The starting design is a 66-residue helical minibinder that has no well-defined placement on its target, pseudoazurin, a small copper-containing electron carrier from Alphaproteobacteria. All structures and binding changes here are computed rather than measured, reflecting how a model rates each variant's predicted interface.

The target sequence is: MLSKLIMASMATLLLGTLAQAENFDVKMLNKGAEGAMVFEPAFVSAAVGDTVTFLATDKGHNVEAIKDMLPAGVEVFKSDFGKDYVLTITTEGLYGVKCTPHFTMGMVALIQAGAPVNLDAVAAVTLKGKAKTRFEPLVAQVVQ

The binder starts as: MSEENLEKLIEIYFREYERLFDRAEERGLTGFDAIIDIMAEARERTLDAYEEADDEEVEAFLDFLQ

A model of the two together, with the target as the first chain:
């Protein structure tokens, strides 16, 4: 009798918590811990149904999908400069992003939403300079 | 090298960058090429405005921006 009531209560709580969408803020900064032109945090662990809000904390930044770094079926995106952008996570996998004019300066971020189903595709993209140097540690944070 | 001079160069740069971006945004001219031009202009204005930095400090500032 008591064990059945406890299991029903725990099942209800688990279902309730799994239904909650979360939002993660990412600041677009001129200067941060890694140097000039950064997203902070640069790695985000999210779930399908969550949002990631790229905040125009500092001016002159946007967020754009890095070519070949989205899960299959997700449309490419490129936000306007100097405005907040809300990315809705519709699909499980990895989302690699850049600031369009600051890509070569290493303004990059990585979102993991659930299982990293496109890790091989993300890892195969050739990056150069500070984009490569800053992105490699983000890929290392991916949980398989 | 003076850390004060490097910090001042960086402070002036981002102030000029943001000011130039505000001017461009008012004109609706904030595409990729405009941002590249703003970065170059902000760098030049910074070096013009703060002549107390020596060559080593200027090089460190330019390396910070790369």
């Amino acid at each position: 009798m008591l064990s059945k009531l406890i299991m029903a209560s725990m099942a209800t709580l688990l279902l309730g918590t799994l239904a909650q969408a979360e939002n993660f803020d990412v600041k677009m900064l001129n200067k941060g811990a890694e140097g000039a032109m950064v997203f902070e945090p640069a790695f985000v662990s999210a779930a399908v149904g969550d949002t990631v809000t790229f905040l125009a904390t500092d001016k002159g930044h946007n967020v754009e999908a890095i070519k070949d770094m989205l899960p299959a079926g997700v449309e490419v995106f490129k936000s306007d400069f100097g405005k907040d952008y809300v990315l809705t996570i519709t699909t499980e996998g990895l989302y690699g992003v850049k600031c369009t004019p600051h890509f070569t300066m290493g303004m990059v971020a990585l979102i993991q939403a659930g299982a990293p189903v496109n890790l091989d595709a993300v890892a195969a993209v050739t990056l150069k300079g500070k984009a490569k140097t800053r992105f490699e540690p983000l890929v290392a944070q991916v949980v398989q | 090298m003076s850390e004060e001079n490097l910090e001042k160069l960086i402070e002036i740069y981002f102030r000029e960058y943001e000011r130039l971006f505000d001017r461009a945004e008012e004109r609706g001219l904030t595409g990729f090429d405009a941002i590249i031009d703003i970065m170059a202009e902000a760098r030049e204005r910074t070096l013009d405005a703060y002549e107390e930095a020596d060559d080593e400090e200027v090089e460190a500032f330019l390396d910070f921006l790369q």

Each variant is made from, and compared with, the best design so far, called the parent sequence. Mutations are always in the binder.

The first variant, E18D, shortens an acidic side chain in helix 1 that has no assignable partner yet. Predicted affinity is essentially unchanged, and the mutation is not kept. The binder's position remains uncertain.

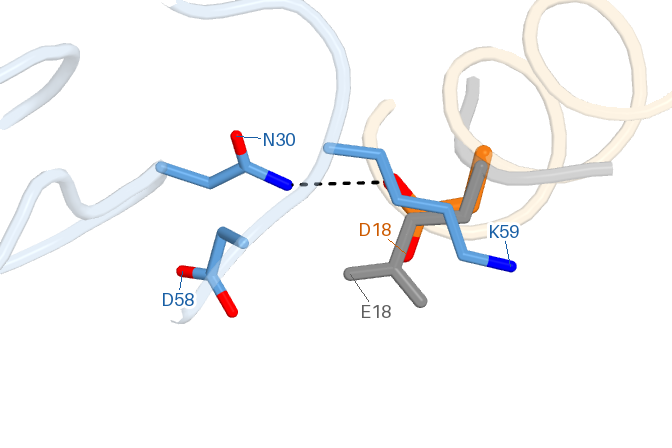
E18D is shown with the old side chain in gray, the new one in orange, and target residues N30, D58 and K59 in blue. Here and below, any dashes link polar atoms that lie close in one sampled model; the text goes by what most predictions agree on, which may be fewer bonds.

Y17V replaces the neighboring tyrosine, also without defined contacts, with a small branched residue. The change is computed to be unfavorable. No reliable pose emerges, so it is only a guess that the ring or its hydroxyl offers something valine cannot.

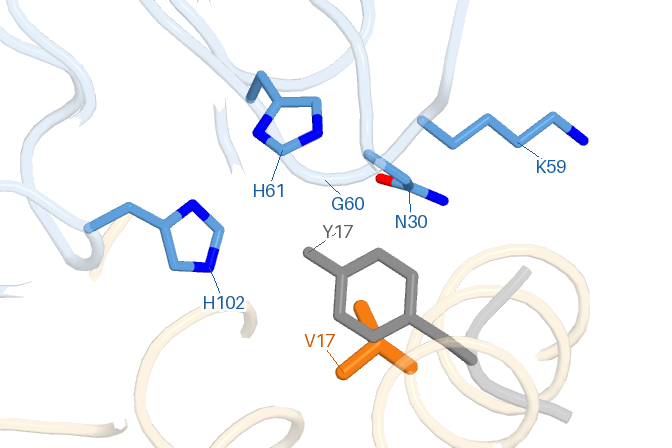
Y17V is shown with target residues N30, K59, G60, H61 and H102.

In helix 3, F64K puts a charge in place of an aromatic ring whose partners are likewise unknown. Predicted affinity decreases. The binder is still unplaced, though the result may mean that this position prefers a nonpolar side chain.

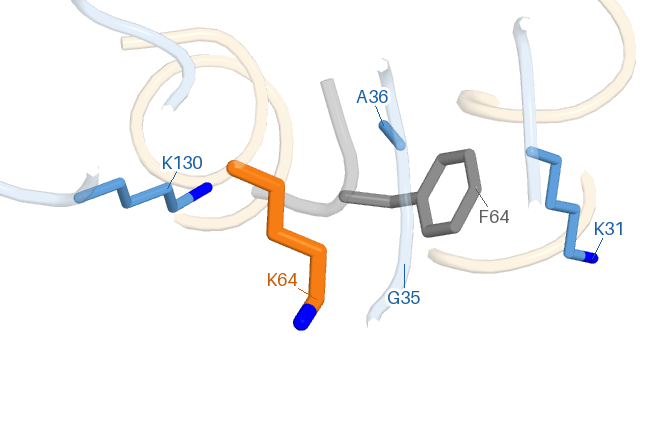
F64K appears with target residues K31, G35, A36 and K130.

Q66N shortens the C-terminal glutamine, which has no settled contacts either. The computed effect is neutral. The backbone of N66 hydrogen-bonds to target K130, but this brings no evident advantage, and the starting design remains the parent sequence.

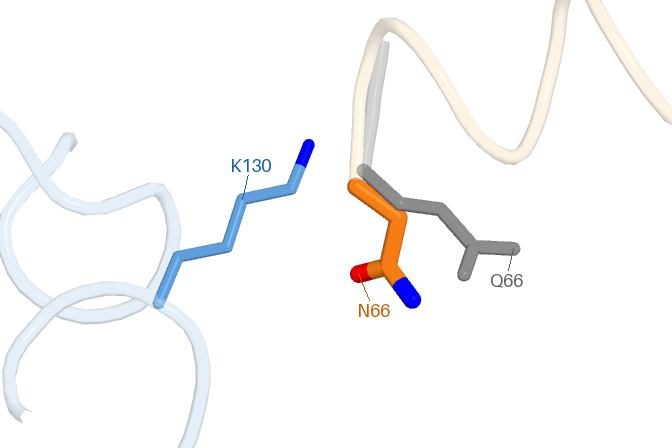
Q66N is drawn with target K130.

I35K introduces lysine at a hydrophobic position in helix 2, again with no established partner. This is computed to be unfavorable. The pose stays undefined; a charge may be costly where a nonpolar group would otherwise be buried.

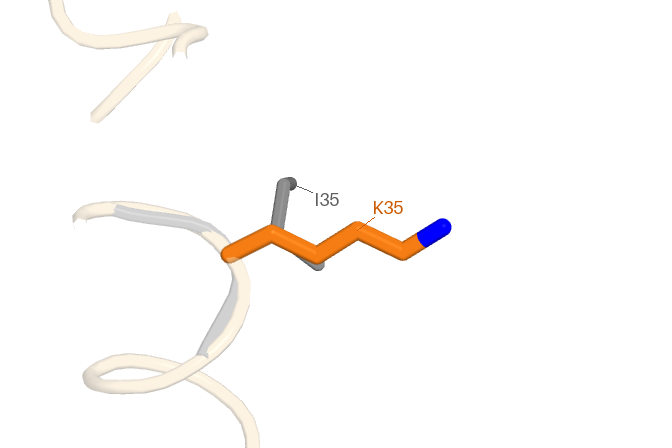
I35K is shown with the old binder laid onto the new pose and no target residue close enough to draw.

F32L exchanges another unplaced helix 2 residue, a phenylalanine, for leucine. Predicted affinity increases, and the binder now adopts a definite pose, with L32 against target F81, T100 and P101. The smaller, more flexible side chain probably fits these loops more easily than the ring. F32L enters the parent sequence.

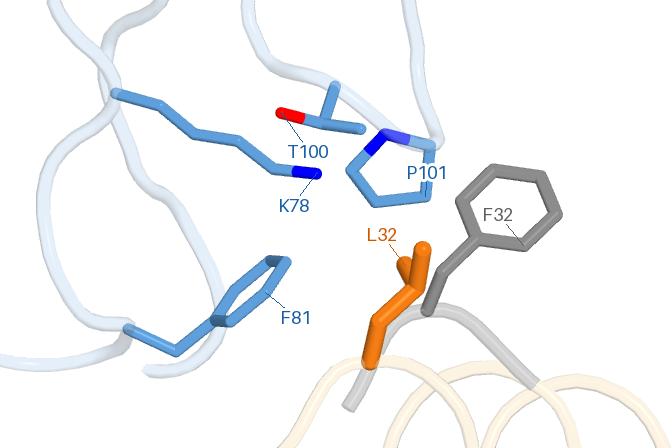
F32L is shown with target residues K78, F81, T100 and P101.

Y17F+D22A alters two contacts from helix 1. Y17 lies against target G60 and H102 and hydrogen-bonds to the G60 backbone, while D22 forms a salt bridge with target K59. Predicted affinity decreases sharply, and the defined pose is lost. These polar interactions plausibly hold the helix in register, but their contributions cannot be separated.

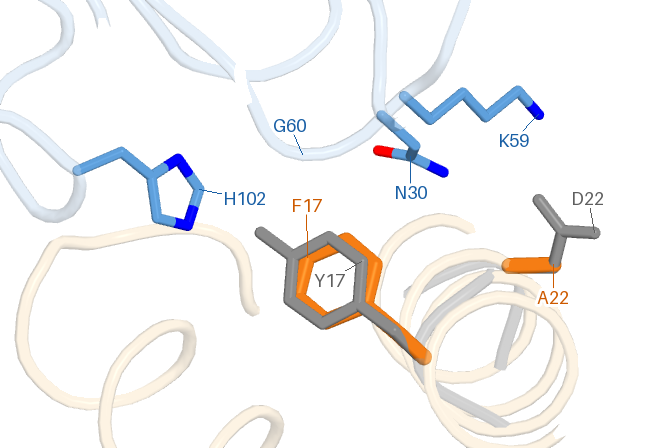
Y17F+D22A is laid onto the earlier design's pose, with target residues N30, K59, G60 and H102.

F21A removes a helix 1 ring that rests on target K59, G60, F81 and G82. The mutation is computed to be unfavorable, and the binder's placement becomes uncertain. A methyl group presumably cannot span the two target loops as phenylalanine does.

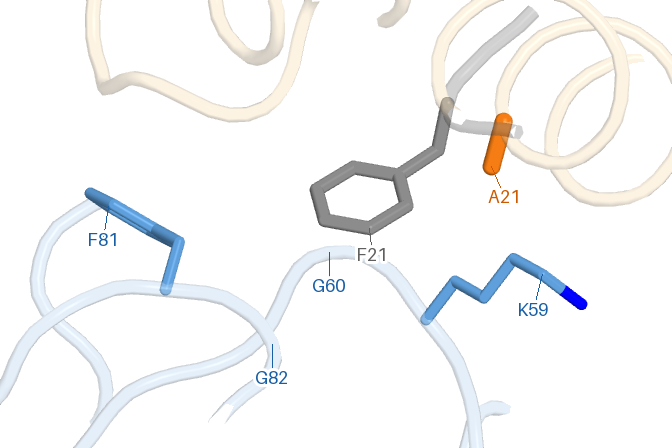
F21A appears with target residues K59, G60, F81 and G82.

M39, in helix 2, leans on target H102, and M39Q substitutes a polar side chain of similar length. Predicted affinity decreases, with no dependable pose remaining. An amide costs more to desolvate than a thioether and may find no compensating partner here.

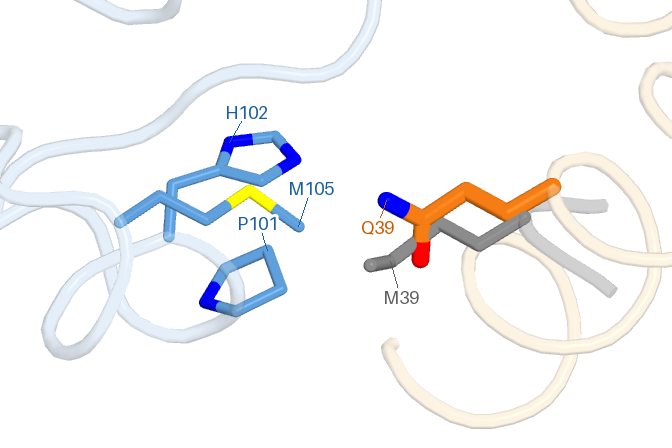
M39Q is drawn with target residues P101, H102 and M105.

E25Y+L32E changes both a helix 1 glutamate salt-bridged to target K59 and the leucine on target F81, T100 and P101. Predicted affinity holds about level, and neither mutation is kept. Y25 only grazes target F81 and K83, while E32 still meets T100 and P101. Binder E18 and D22 gain packing against target K59, and binder F14 leaves target A36, so gains and losses may cancel.

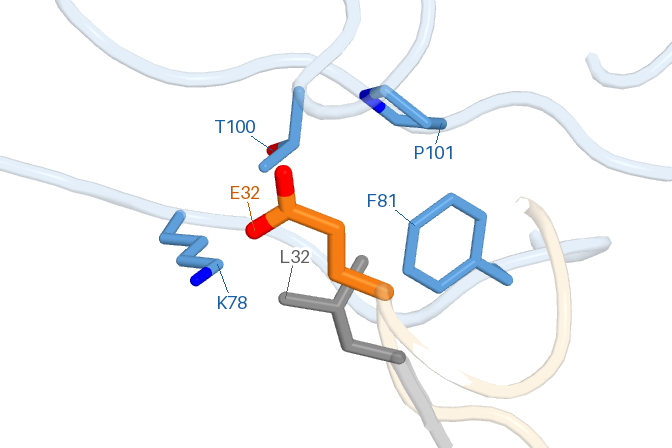
L32E is shown with target residues K78, F81, T100 and P101.

T30W places a large ring in the loop between helices 1 and 2, where threonine just brushes target F81. It is computed to be unfavorable, and the pose is no longer well defined. The loop may accommodate a small polar residue better than a bulky one.

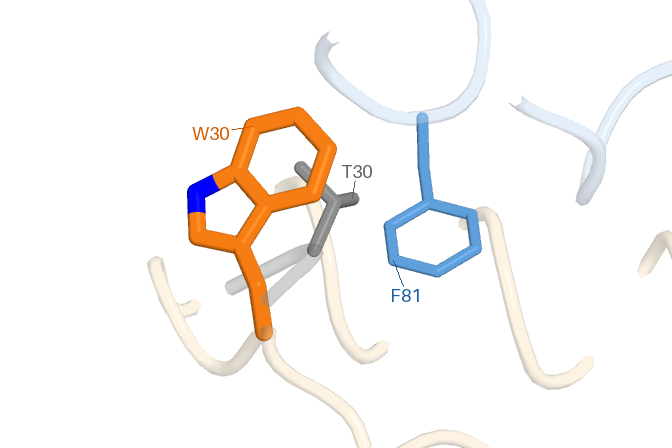
T30W appears with target F81.

F64M swaps the ring lying on target A36 for a flexible nonpolar chain. There is no appreciable change in predicted affinity, so F64 stays. M64 keeps the A36 contact, and the backbone of binder Q66 gains a hydrogen bond to target T104. Aromaticity seems dispensable here.

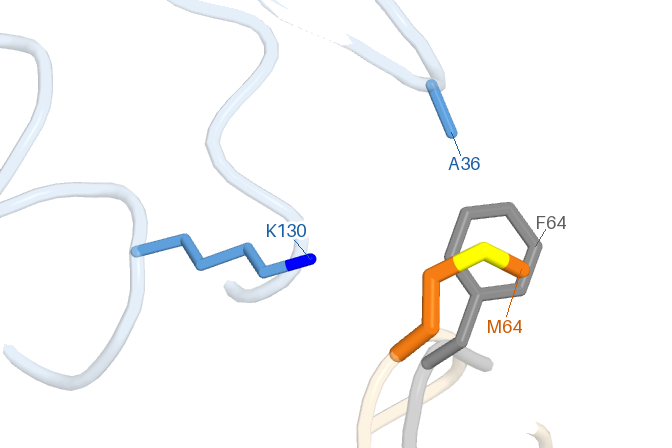
F64M is drawn with target A36 and K130.

F14A truncates a helix 1 phenylalanine that contacts target N30, A36 and M37. Predicted affinity increases greatly, and the mutation is carried forward. A14 touches only N30, and binder E18 loses its hydrogen bond to that residue, but binder Y13 and Y17 now reach target M37, and binder F64 reaches target M105. The ring, for all its contacts, was probably keeping its neighbors from seating.

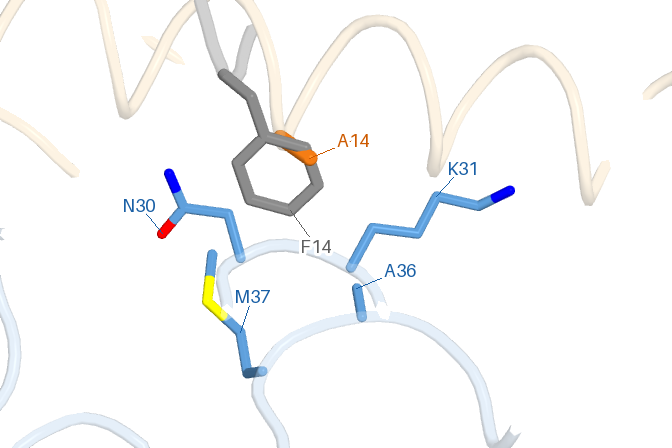
F14A is shown with target residues N30, K31, A36 and M37.

I35V trims one carbon from a side chain set against target F81 and P101. This is computed to be favorable and joins the parent sequence. Valine retains both partners, and binder F21 picks up target G82 again. Taken with I35K, this suggests that the site suits a compact hydrophobic residue.

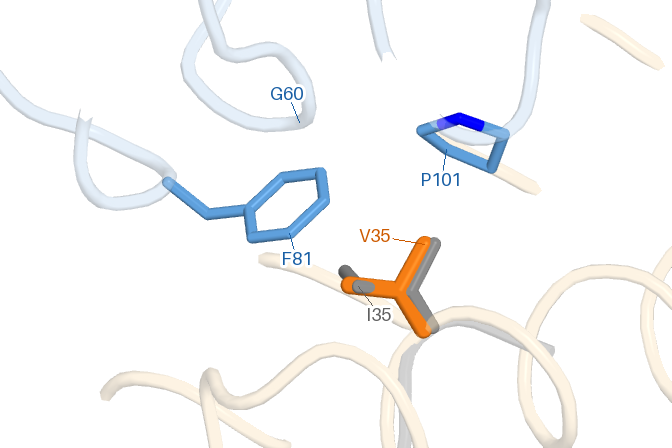
I35V appears with target residues G60, F81 and P101.

F21A+F64H replaces two rings: F21, on target K59, G60, F81 and G82, and F64, on target A36, M105 and K130. The pair is computed to be strongly unfavorable, leaving no trustworthy pose. F21A was already detrimental alone in an earlier parent sequence, so the histidine's share is unclear.

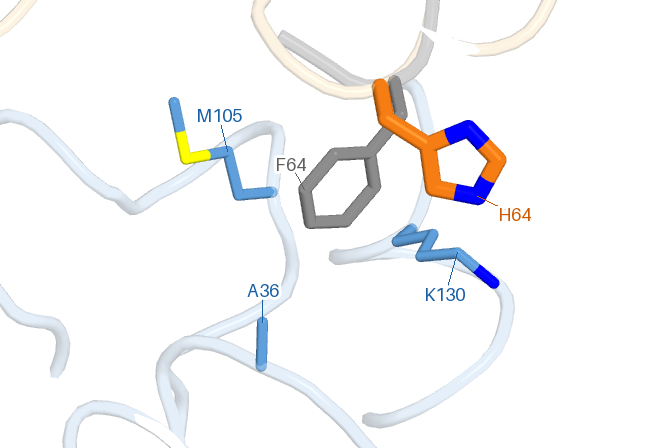
F64H is shown with the variant laid onto the earlier design's pose, beside target A36, M105 and K130.

F64L+L65V changes that same F64 together with its neighbor L65, which contacts target M105. Predicted affinity increases, and both mutations pass into the parent sequence. L64 lies against target G129 and K130 and hydrogen-bonds through its backbone to target T104, while V65 stays on M105. Binder E7 gains a salt bridge to K130, and binder Y13 moves from target M37 to M105. Meanwhile, binder A14 and L32 lose target N30 and T100, respectively. The smaller side chains may let the end of helix 3 settle differently, though neither can be credited alone.

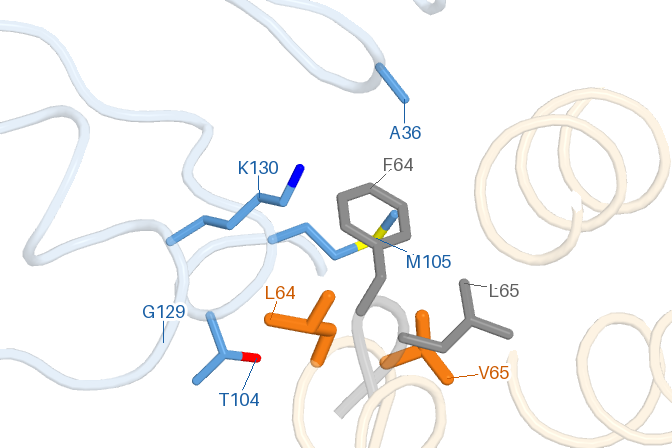
F64L+L65V is drawn with target residues A36, T104, M105, G129 and K130.

L32Q+V65Y puts an amide where leucine touches target F81 and a large ring where valine touches target M105. A steep decrease in predicted affinity follows. Both new residues keep those partners, so the contacts do not explain the loss. Since a polar residue at position 32 was tolerated in E25Y+L32E, crowding by Y65 is a possibility, but no variant isolates it.

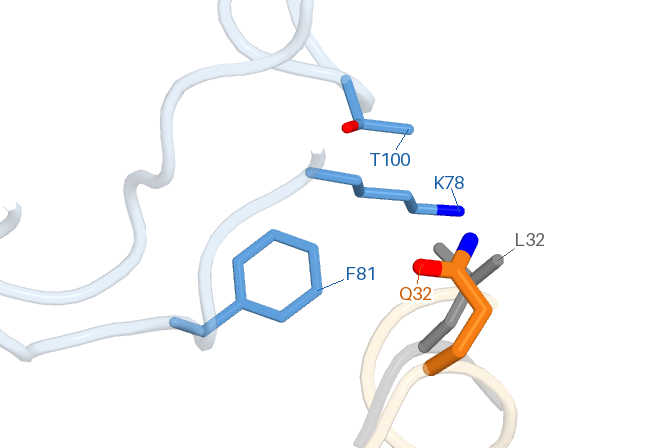
L32Q appears with target residues K78, F81 and T100.

T30M lengthens the loop threonine, still in only glancing contact with target F81. The mutation is computed to be unfavorable. Methionine makes the same marginal contact, which leaves the loss unexplained at the interface; as with T30W, the cost may lie in the conformation of the binder's own loop.

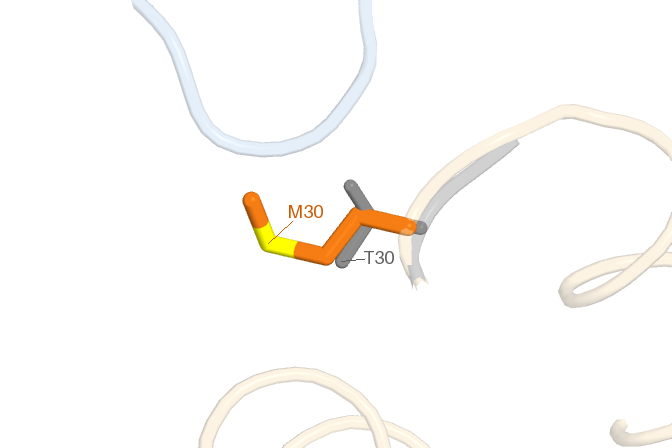
T30M is shown with no target residue near enough to draw.

F21I substitutes a branched aliphatic residue for the ring, which now covers target K59, G60 and F81. Predicted affinity decreases markedly. I21 still meets K59 and G60 but no longer reaches F81. Together with F21A, this suggests that hydrophobicity alone is insufficient and that the ring's reach and flat face matter.

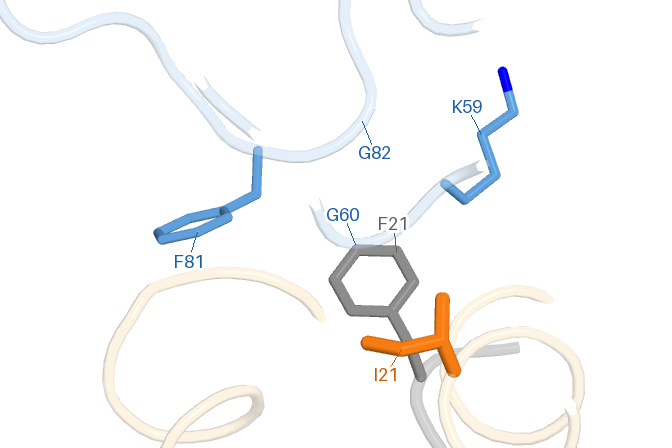
F21I is drawn with target residues K59, G60, F81 and G82.

The best design overall is therefore F14A+F32L+I35V+F64L+L65V, with a confidently modelled interface and a predicted affinity far above that of the start.

Its sequence is: MSEENLEKLIEIYAREYERLFDRAEERGLTGLDAVIDIMAEARERTLDAYEEADDEEVEAFLDLVQ

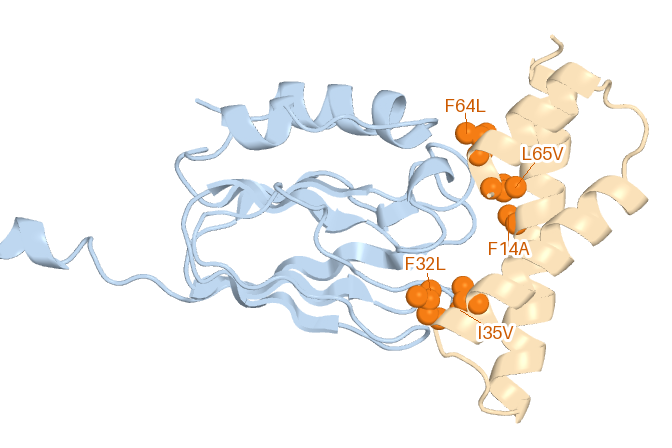
The whole final complex is shown with the target in pale blue, the binder in pale orange, and side chains that differ from the start as orange spheres.

Against this largely loop-built face of pseudoazurin, the predictions favor two aromatic anchors on binder helix 1. Tyrosine at 17 lies on target M37, G60 and H102 and hydrogen-bonds to the G60 backbone, while phenylalanine at 21 spans target K59, G60 and F81. Helix 2 does best covering target F81 and P101 with moderately sized nonpolar residues: leucine at 32, valine at 35 and methionine at 39. At the other end of the interface, binder Y13 and V65 meet target M105, and binder L64 meets target T104, G129 and K130. Binder glutamates at 7 and 25 complement target K130 and K59, although binder E18 remains close to the like charge of target D58.

The predictions disfavor phenylalanine at binder positions 14 and 32, large residues at loop position 30, lysine at 35 or 64, glutamine at 39, and loss of the ring at 17 or 21. They favor keeping those two anchors and trimming the hydrophobic side chains around them, most clearly to alanine at 14.